Q: The target is methylated-DNA--[protein]-cysteine S-methyltransferase, a DNA repair protein, and the binder is an antibody Fv.

Target sequence, possibly a single domain: MLELKGTSFQKKVWDAIMNIPKGQVRTYKEIAVSIGHPNAYRAVASACKHNPYPIDIPCHRVVPIAGGLGNYLGVMNCERKKRLLEAEGVDVTLFKCLD

Starting antibody: VH: QVQLQESGPGLVKPSETLSLTCTVSGGSVSSGEYDWGWIRQPPGKGLEWIGSILEKEGAYYNPSLKSRVTISVDTSKNQFSLKMNSMTAADTAVYYCARIDDVYDYSSGKYLGDSFDYWGQGTLVTVSS VL: QSALTQPPSVSGAPGQRVAISCTGSSALIGEENGVHWYQQLPRTAPKLLIYGNNKRPSGVPDRFSGSQSGTSASLVITGLQPEDEADYFCQSSLIPESILVFGTGTKVTVL

Predicted starting complex, target first:
């Protein structure tokens, strides 16, 4: 079990992200719904930005609802996220970059 | 440095819709790093958050205003906008746009909510017949 | 909706210390929330003064400090100066709902 520093809400988000199967993605909204706070996608996005254990907590599997790959650990550049998803068998050509 | 500037009408008739635009320079409304928000202040009174938007994830609103407020982004103009329906005299206020940043404490690992780190200069909107 | 309560006014002579309290429910102020503070000079927009309970943005003098304990937060101004005469607002978030709440505001008067 990883030793996690953060709020109780952050820990709920990270736990939900750890349950995303390899090769699948979820939106920030879907994570918020799954933890019982359907309007909390902004706080989910913050939890992903400040993920203390990248890869072990696979926040690269969380994408924005409007499409595209979004940020990875607060960085605009999608390239690392793209490579992680491709390695897991995700077809990243299915994601539109909006703006 | 990022700068924000409100624009829109200073006078709105009762029951009509307020439409305001915030133009952002020195930063991007579409970066996904920041939220963009609207706050109002009736003359001589306090601050009230109206709502905010995280581009690509959508807008979220003060529950007391949610039924008549819409916030949207125009990425091609680097702007975000407020529409507020059914205006009344109680809605007379200075309206501010602002950038919102999450607050994170590295030592505790805690997300401590959001703050408004840059503000526009504000625009007075008067609701009068 | 929860409220953040501040005293309506405080005053002090130049050079003195003033403190402004901000109190609320445990949903707004506690170990898992932060309090942020804004200074609003007359006829100007608010400006971020303190964030995350006690951190100062660049350019804010160190005579401004913040703290949080229990369901209360405090902004302290030491070495009070005439230009500190302003309205001061605390603000926090209802996490996880992302509802942003301002305090009732405090007018600081420099005597």
């Amino acid at each position: 079990m990883l030793e996690l520093k953060g709020t109780s809400f952050q820990k709920k988000v990270w736990d939900a992200i750890m349950n995303i199967p390899k090769g699948q993605v979820r939106t920030y909204k879907e994570i918020a719904v799954s933890i019982g706070h359907p309007n909390a996608y902004r706080a989910v996005a913050s939890a992903c930005k400040h993920n203390p254990y990248p890869i072990d907590i696979p926040c690269h599997r969380v994408v924005p609802i409007a499409g595209g790959l979004g940020n990875y650990l607060g960085v605009m550049n999608c390239e690392r996220k793209k490579r992680l998803l491709e390695a897991e068998g995700v077809d990243v050509t299915l994601f539109k970059c909006l703006d | 440095q990022v700068q924000l500037q409100e624009s829109g009408p200073g006078l709105v008739k009762p029951s009509e819709t307020l439409s305001l635009t915030c133009t952002v320079s020195g930063g991007s409304v579409s970066s996904g790093e920041y939220d963009w928000g609207w706050i109002r202040q009736p003359p001589g009174k306090g601050l009230e958050w109206i709502g905010s938007i995280l581009e690509k994830e959508g807008a979220y609103y003060n529950p007391s205003l949610k039924s008549r407020v819409t916030i949207s982004v125009d990425t091609s103009k680097n702007q975000f906008s407020l529409k507020m329906n059914s205006m009344t005299a109680a809605d007379t206020a200075v309206y501010y746009c602002a950038r919102i940043d999450d607050v994170y404490d590295y030592s505790s690992g805690k997300y401590l909510g959001d703050s408004f780190d840059y503000w526009g200069q504000g625009t007075l909107v008067t609701v009068s017949s | 909706q929860s409220a953040l309560t501040q005293p309506p006014s405080v005053s002090g002579a130049p050079g003195q210390r003033v403190a402004i309290s901000c109190t609320g429910s445990s949903a707004l102020i506690g170990e898992e929330n932060g309090v942020h503070w804004y200074q609003q000079l007359p006829r100007t927009a608010p400006k971020l003064l303190i964030y995350g309970n006690n951190k100062r943005p660049s350019g804010v003098p160190d005579r401004f400090s913040g703290s949080q304990s229990g369901t209360s937060a405090s902004l302290v101004i030491t070495g009070l100066q005439p230009e500190d005469e302003a309205d001061y607002f605390c603000q926090s978030s209802l996490i996880p709902e992302s509802i942003l709440v301002f305090g009732t505001g405090t007018k600081v008067t420099v005597l």

Where do they meet?

A: The site includes target helix residues Q10, Y28, Y41, R42 and S46, along with nearby loops. Numbering is sequential along each chain, not by an antibody scheme. All structures and binding effects here are computed, and experiments would be needed to confirm them.

Q: Should A to T at heavy-chain position 59 be considered a gain-of-binding mutation?

A: No, it is predicted to be neutral. This CDR-H2 residue hydrogen-bonds to target Y41 through its backbone, which threonine does too. Alanine stays.

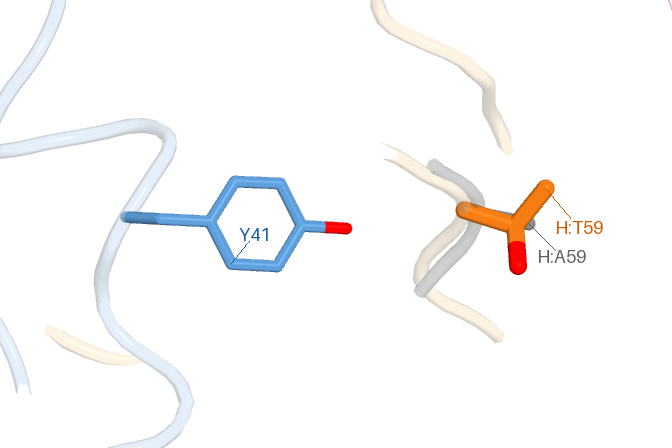
Heavy-chain A to T at position 59 beside target Y41, with the old side chain gray, the new one orange and target residues blue. Only one of the repeated predictions is pictured each time, with dashes for its possible hydrogen bonds; only those that persist from model to model count as bonds in the text.

Q: What is the impact of Y to W at heavy-chain position 111?

A: Predicted binding strength decreases. Tryptophan keeps this CDR-H3 position's contacts with target Q10, A43 and S46, and adds a hydrogen bond to S46. However, CDR-H2 loses backbone hydrogen bonds to target A66 and Y41, suggesting that the larger ring disturbs the wider fit. Tyrosine stays.

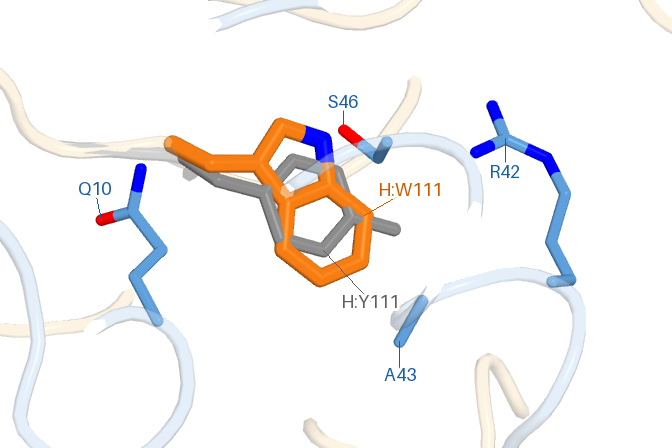
Heavy-chain Y to W at position 111, with target Q10, R42, A43 and S46.

Q: Might G to Q at heavy-chain position 58 make binding poorer?

A: No, this candidate is expected to bind better and becomes the incumbent, the design that subsequent mutations build on. Glycine offers a backbone hydrogen bond to target Y41; glutamine instead rests against Y41 and I65. Neighboring CDR-H2 contacts shift, with heavy-chain L54 gaining target Y28 and R42 while heavy-chain E57 loses Y28 and Y41. The benefit may reflect both the added side chain and this rearrangement.

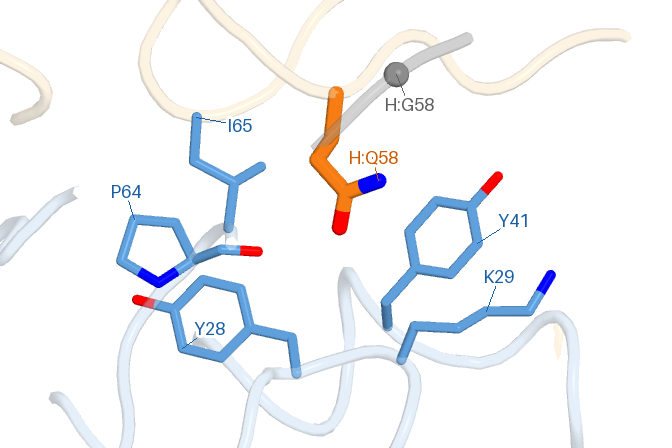
Heavy-chain G to Q at position 58, with target Y28, Y41, P64 and I65.

Q: How does K to F at heavy-chain position 56 compare with the incumbent?

A: Its modelled binding is about the same. Both side chains touch target L98, but phenylalanine lacks lysine's hydrogen bond to the target D99 backbone. A new salt bridge between heavy-chain D101 and target K49 may compensate. Lysine is retained.

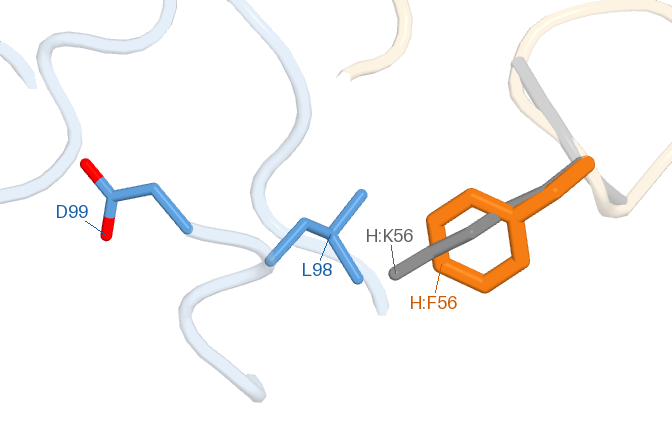
Heavy-chain K to F at position 56, with target L98 and D99.

Q: Does L to F at heavy-chain position 54 count as a gain?

A: Yes, it gains predicted binding and is carried forward. Both CDR-H2 side chains contact target Y28, R42 and A45, but a broad aromatic ring plausibly fits better against tyrosine and arginine. Hydrogen bonds also appear between heavy-chain E55 and target N71, and between the backbones of heavy-chain S31 and target M76.

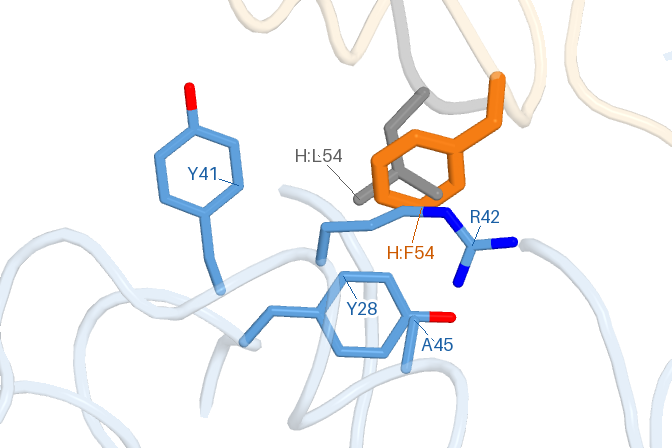
Heavy-chain L to F at position 54, with target Y28, Y41, R42 and A45.

Q: What does F to M at heavy-chain position 54 do to binding strength?

A: Computed binding strength decreases. Methionine touches the same target residues plus Y41, so the contacts alone do not explain the loss. A flexible chain may be a poorer match than a rigid ring. Phenylalanine stays.

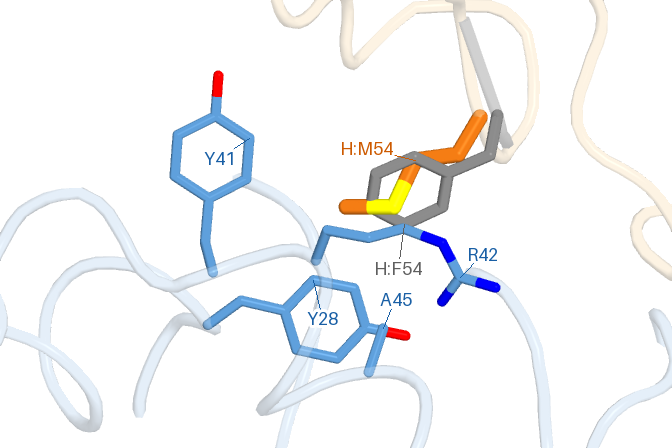
Heavy-chain F to M at position 54, with target Y28, Y41, R42 and A45.

Q: Might the candidate with E to K at heavy-chain position 55 bind more poorly?

A: Yes, far poorer binding is expected. This CDR-H2 glutamate hydrogen-bonds to target Y28 and to both the side chain and backbone of target N71. Lysine still touches Y28 but makes none of those bonds, probably because its positive amine cannot replace a hydrogen-bond acceptor. CDR-H1 also loses backbone bonds to target M76 and N71. Glutamate stays.

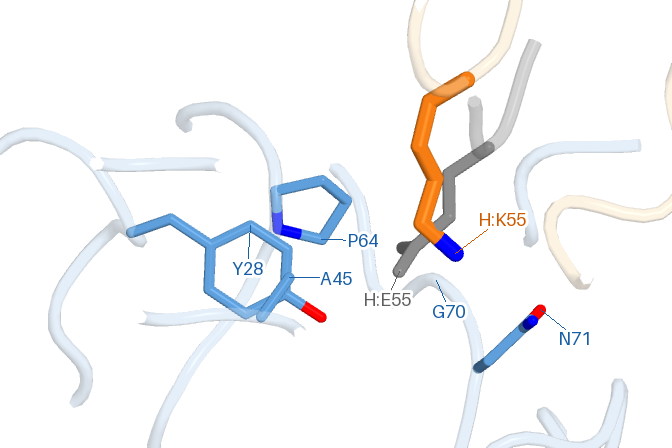
Heavy-chain E to K at position 55, with target Y28, P64, G70 and N71.

Q: Describe how A to L at heavy-chain position 59 compares with the incumbent.

A: It is predicted to bind much as the incumbent does. As with threonine, the backbone bond to target Y41 persists and the side chain adds no contact. Alanine remains.

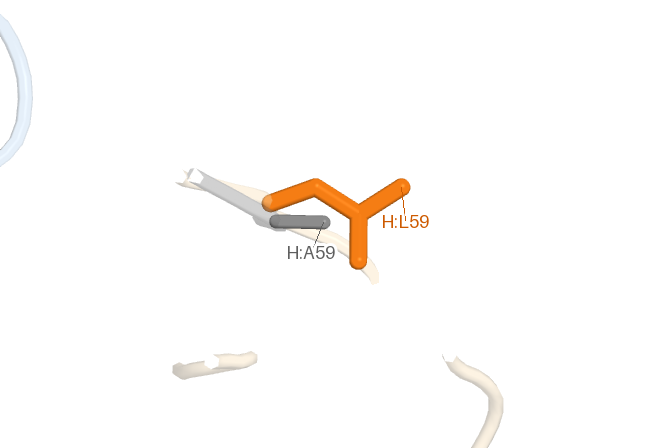
Heavy-chain A to L at position 59, with no target residue close enough to draw.

Q: Should Q to M at heavy-chain position 58 be considered a gain?

A: Yes, it gains binding in the predictions and becomes the incumbent. Glutamine by now touches only target P64, whereas methionine lies against both P64 and Y41. Its nonpolar side chain probably suits these two rings better than a polar amide does.

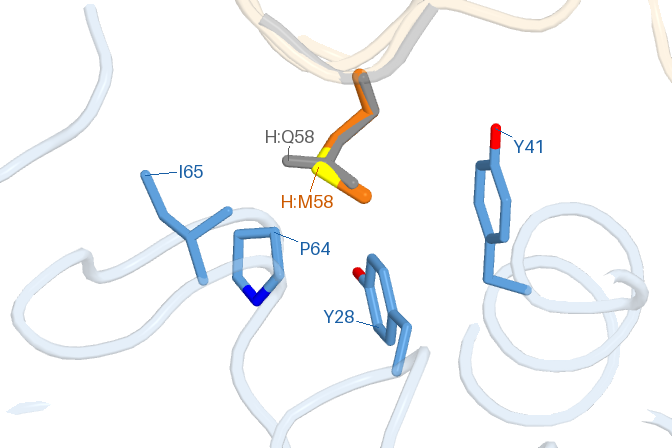
Heavy-chain Q to M at position 58, with target Y28, Y41, P64 and I65.

Q: Identify the impact of D to E at heavy-chain position 114.

A: Predicted binding strength is essentially unaffected. In the incumbent, this CDR-H3 aspartate only grazes target R42. The longer glutamate keeps the charge and merely brushes target R42 and S46. Aspartate is kept.

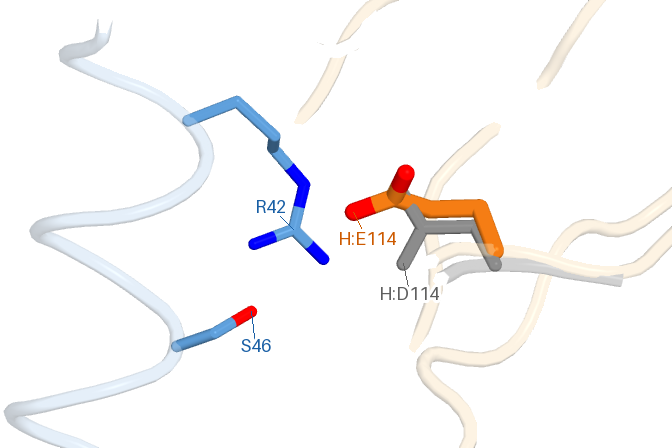
Heavy-chain D to E at position 114, with target R42 and S46.

Q: Might E to L at heavy-chain position 55 weaken binding?

A: Yes, poorer binding is expected. Leucine touches target P64, but its hydrocarbon side chain cannot reproduce glutamate's hydrogen bonds to target Y28 and N71. Heavy-chain F54 also loses contact with target Y28 and Y41, which may add to the cost. The incumbent stands.

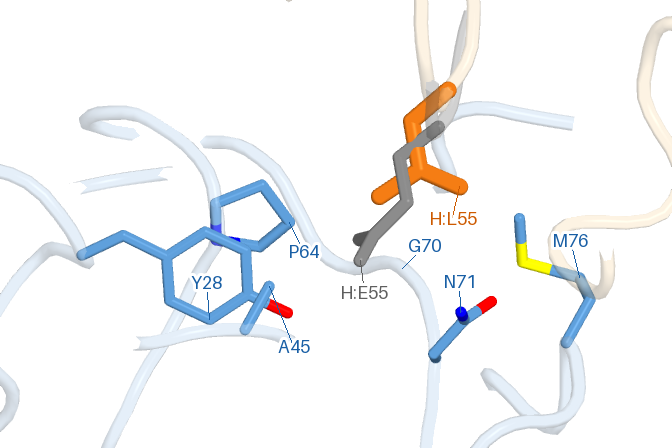
Heavy-chain E to L at position 55, with target Y28, P64, N71 and M76.

Q: How does the candidate with F to E at heavy-chain position 54 bind?

A: It is predicted to bind much more weakly than the incumbent. Phenylalanine now nestles among target Y28, Y41, R42 and A45, while glutamate scarcely reaches Y41 and forms no salt bridge with R42. Heavy-chain E55 also loses its bond to target Y28. Charge appears to be a poor substitute for the ring's surface, and phenylalanine stays.

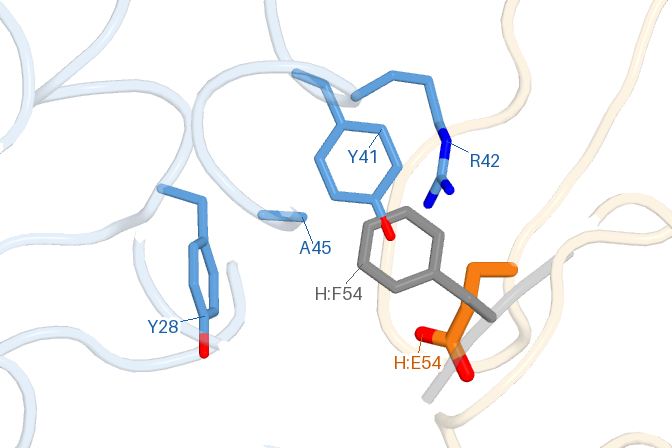
Heavy-chain F to E at position 54, with target Y28, Y41, R42 and A45.

Q: Is F to D at heavy-chain position 54 a gain-of-binding mutation?

A: No, a large loss is predicted. Aspartate touches and hydrogen-bonds to target Y41 but gives up Y28, R42 and A45, and CDR-H1 loses backbone bonds to target M76 and N71. The new polar bond apparently cannot offset this, so the mutation is dropped.

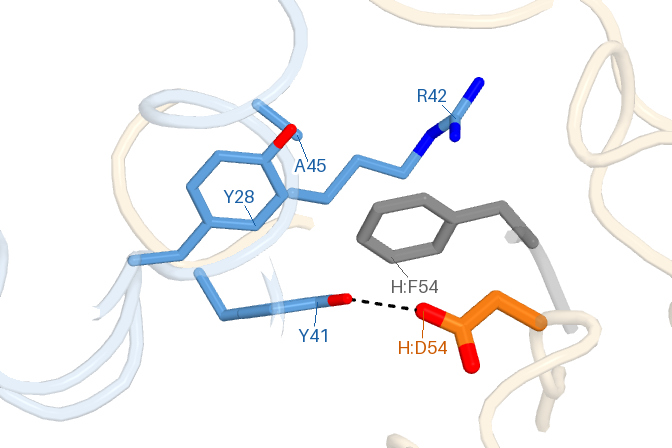
Heavy-chain F to D at position 54, with target Y28, Y41, R42 and A45.

Q: What is the effect of E to H at heavy-chain position 55?

A: Modelled binding strength decreases. Like leucine, histidine settles against target P64 without bonding to Y28 or N71. Polarity alone seems insufficient; glutamate's reach and carboxylate probably matter, and it is retained.

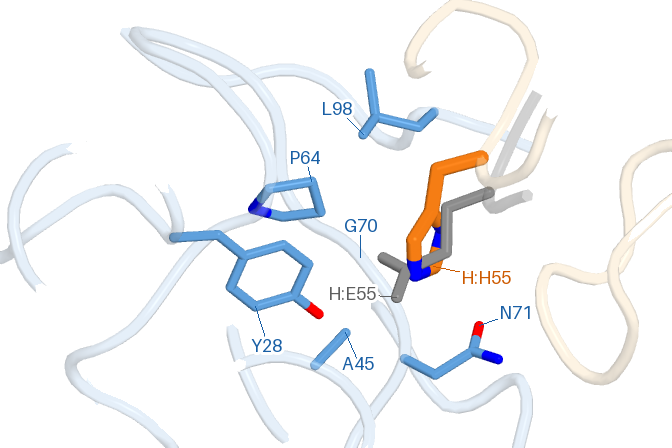
Heavy-chain E to H at position 55, with target Y28, P64, N71 and L98.

Q: Might F to K at heavy-chain position 54 give poorer binding?

A: Yes, much poorer binding is expected, and phenylalanine stays. The candidate cannot be placed reliably on the target, so its contacts offer no explanation. Together with the acidic replacements, it suggests that this position tolerates neither charge.

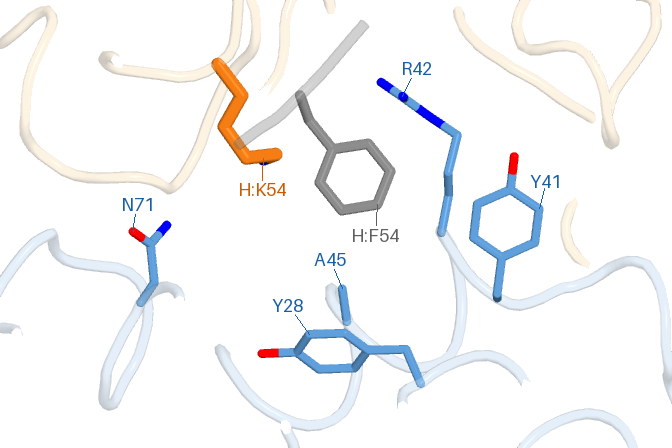
Heavy-chain F to K at position 54, with target Y28, Y41, R42, A45 and N71.

Q: Which design is best overall?

A: The one carrying three heavy-chain mutations: L to F at position 54, and G to Q followed by Q to M at position 58. It therefore differs from the start at two positions. Its predicted binding is far better, with a confidently modelled interface.

Final antibody: VH: QVQLQESGPGLVKPSETLSLTCTVSGGSVSSGEYDWGWIRQPPGKGLEWIGSIFEKEMAYYNPSLKSRVTISVDTSKNQFSLKMNSMTAADTAVYYCARIDDVYDYSSGKYLGDSFDYWGQGTLVTVSS VL: QSALTQPPSVSGAPGQRVAISCTGSSALIGEENGVHWYQQLPRTAPKLLIYGNNKRPSGVPDRFSGSQSGTSASLVITGLQPEDEADYFCQSSLIPESILVFGTGTKVTVL

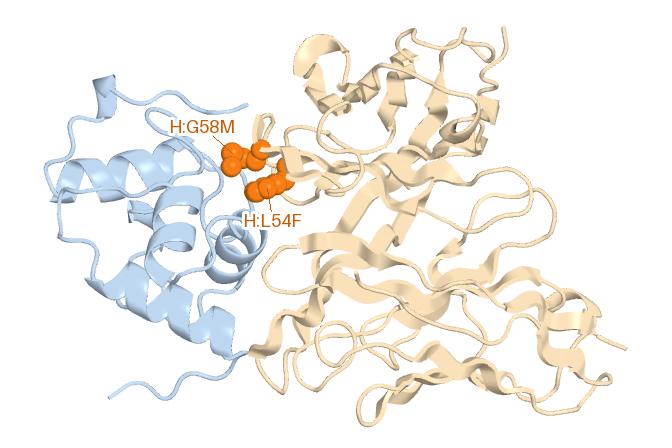
The whole final complex, target pale blue and binder pale orange, with heavy-chain F54 and M58 as orange spheres.

Q: What does this target want from a binder?

A: In heavy-chain CDR-H2, the predictions favor an aromatic ring at 54 against target Y28, Y41, R42 and A45, glutamate at 55 bonding to target Y28 and N71, and nonpolar methionine at 58 against target Y41 and P64.

Around these, heavy-chain D35 and D102 form salt bridges with target R42 and K49 respectively, and heavy-chain Y111 meets target Q10, A43 and S46. Light-chain E32 bonds to target S8, while light-chain P96 touches target F9, H37 and A40. Of these supporting positions, only 111 is tested by mutation.

The substitutions tried at heavy-chain 56, 59 and 114 make little predicted difference. The predictions argue against methionine at heavy-chain 54, leucine or histidine at 55 and tryptophan at 111, and most strongly against a charged side chain at 54 or lysine at 55.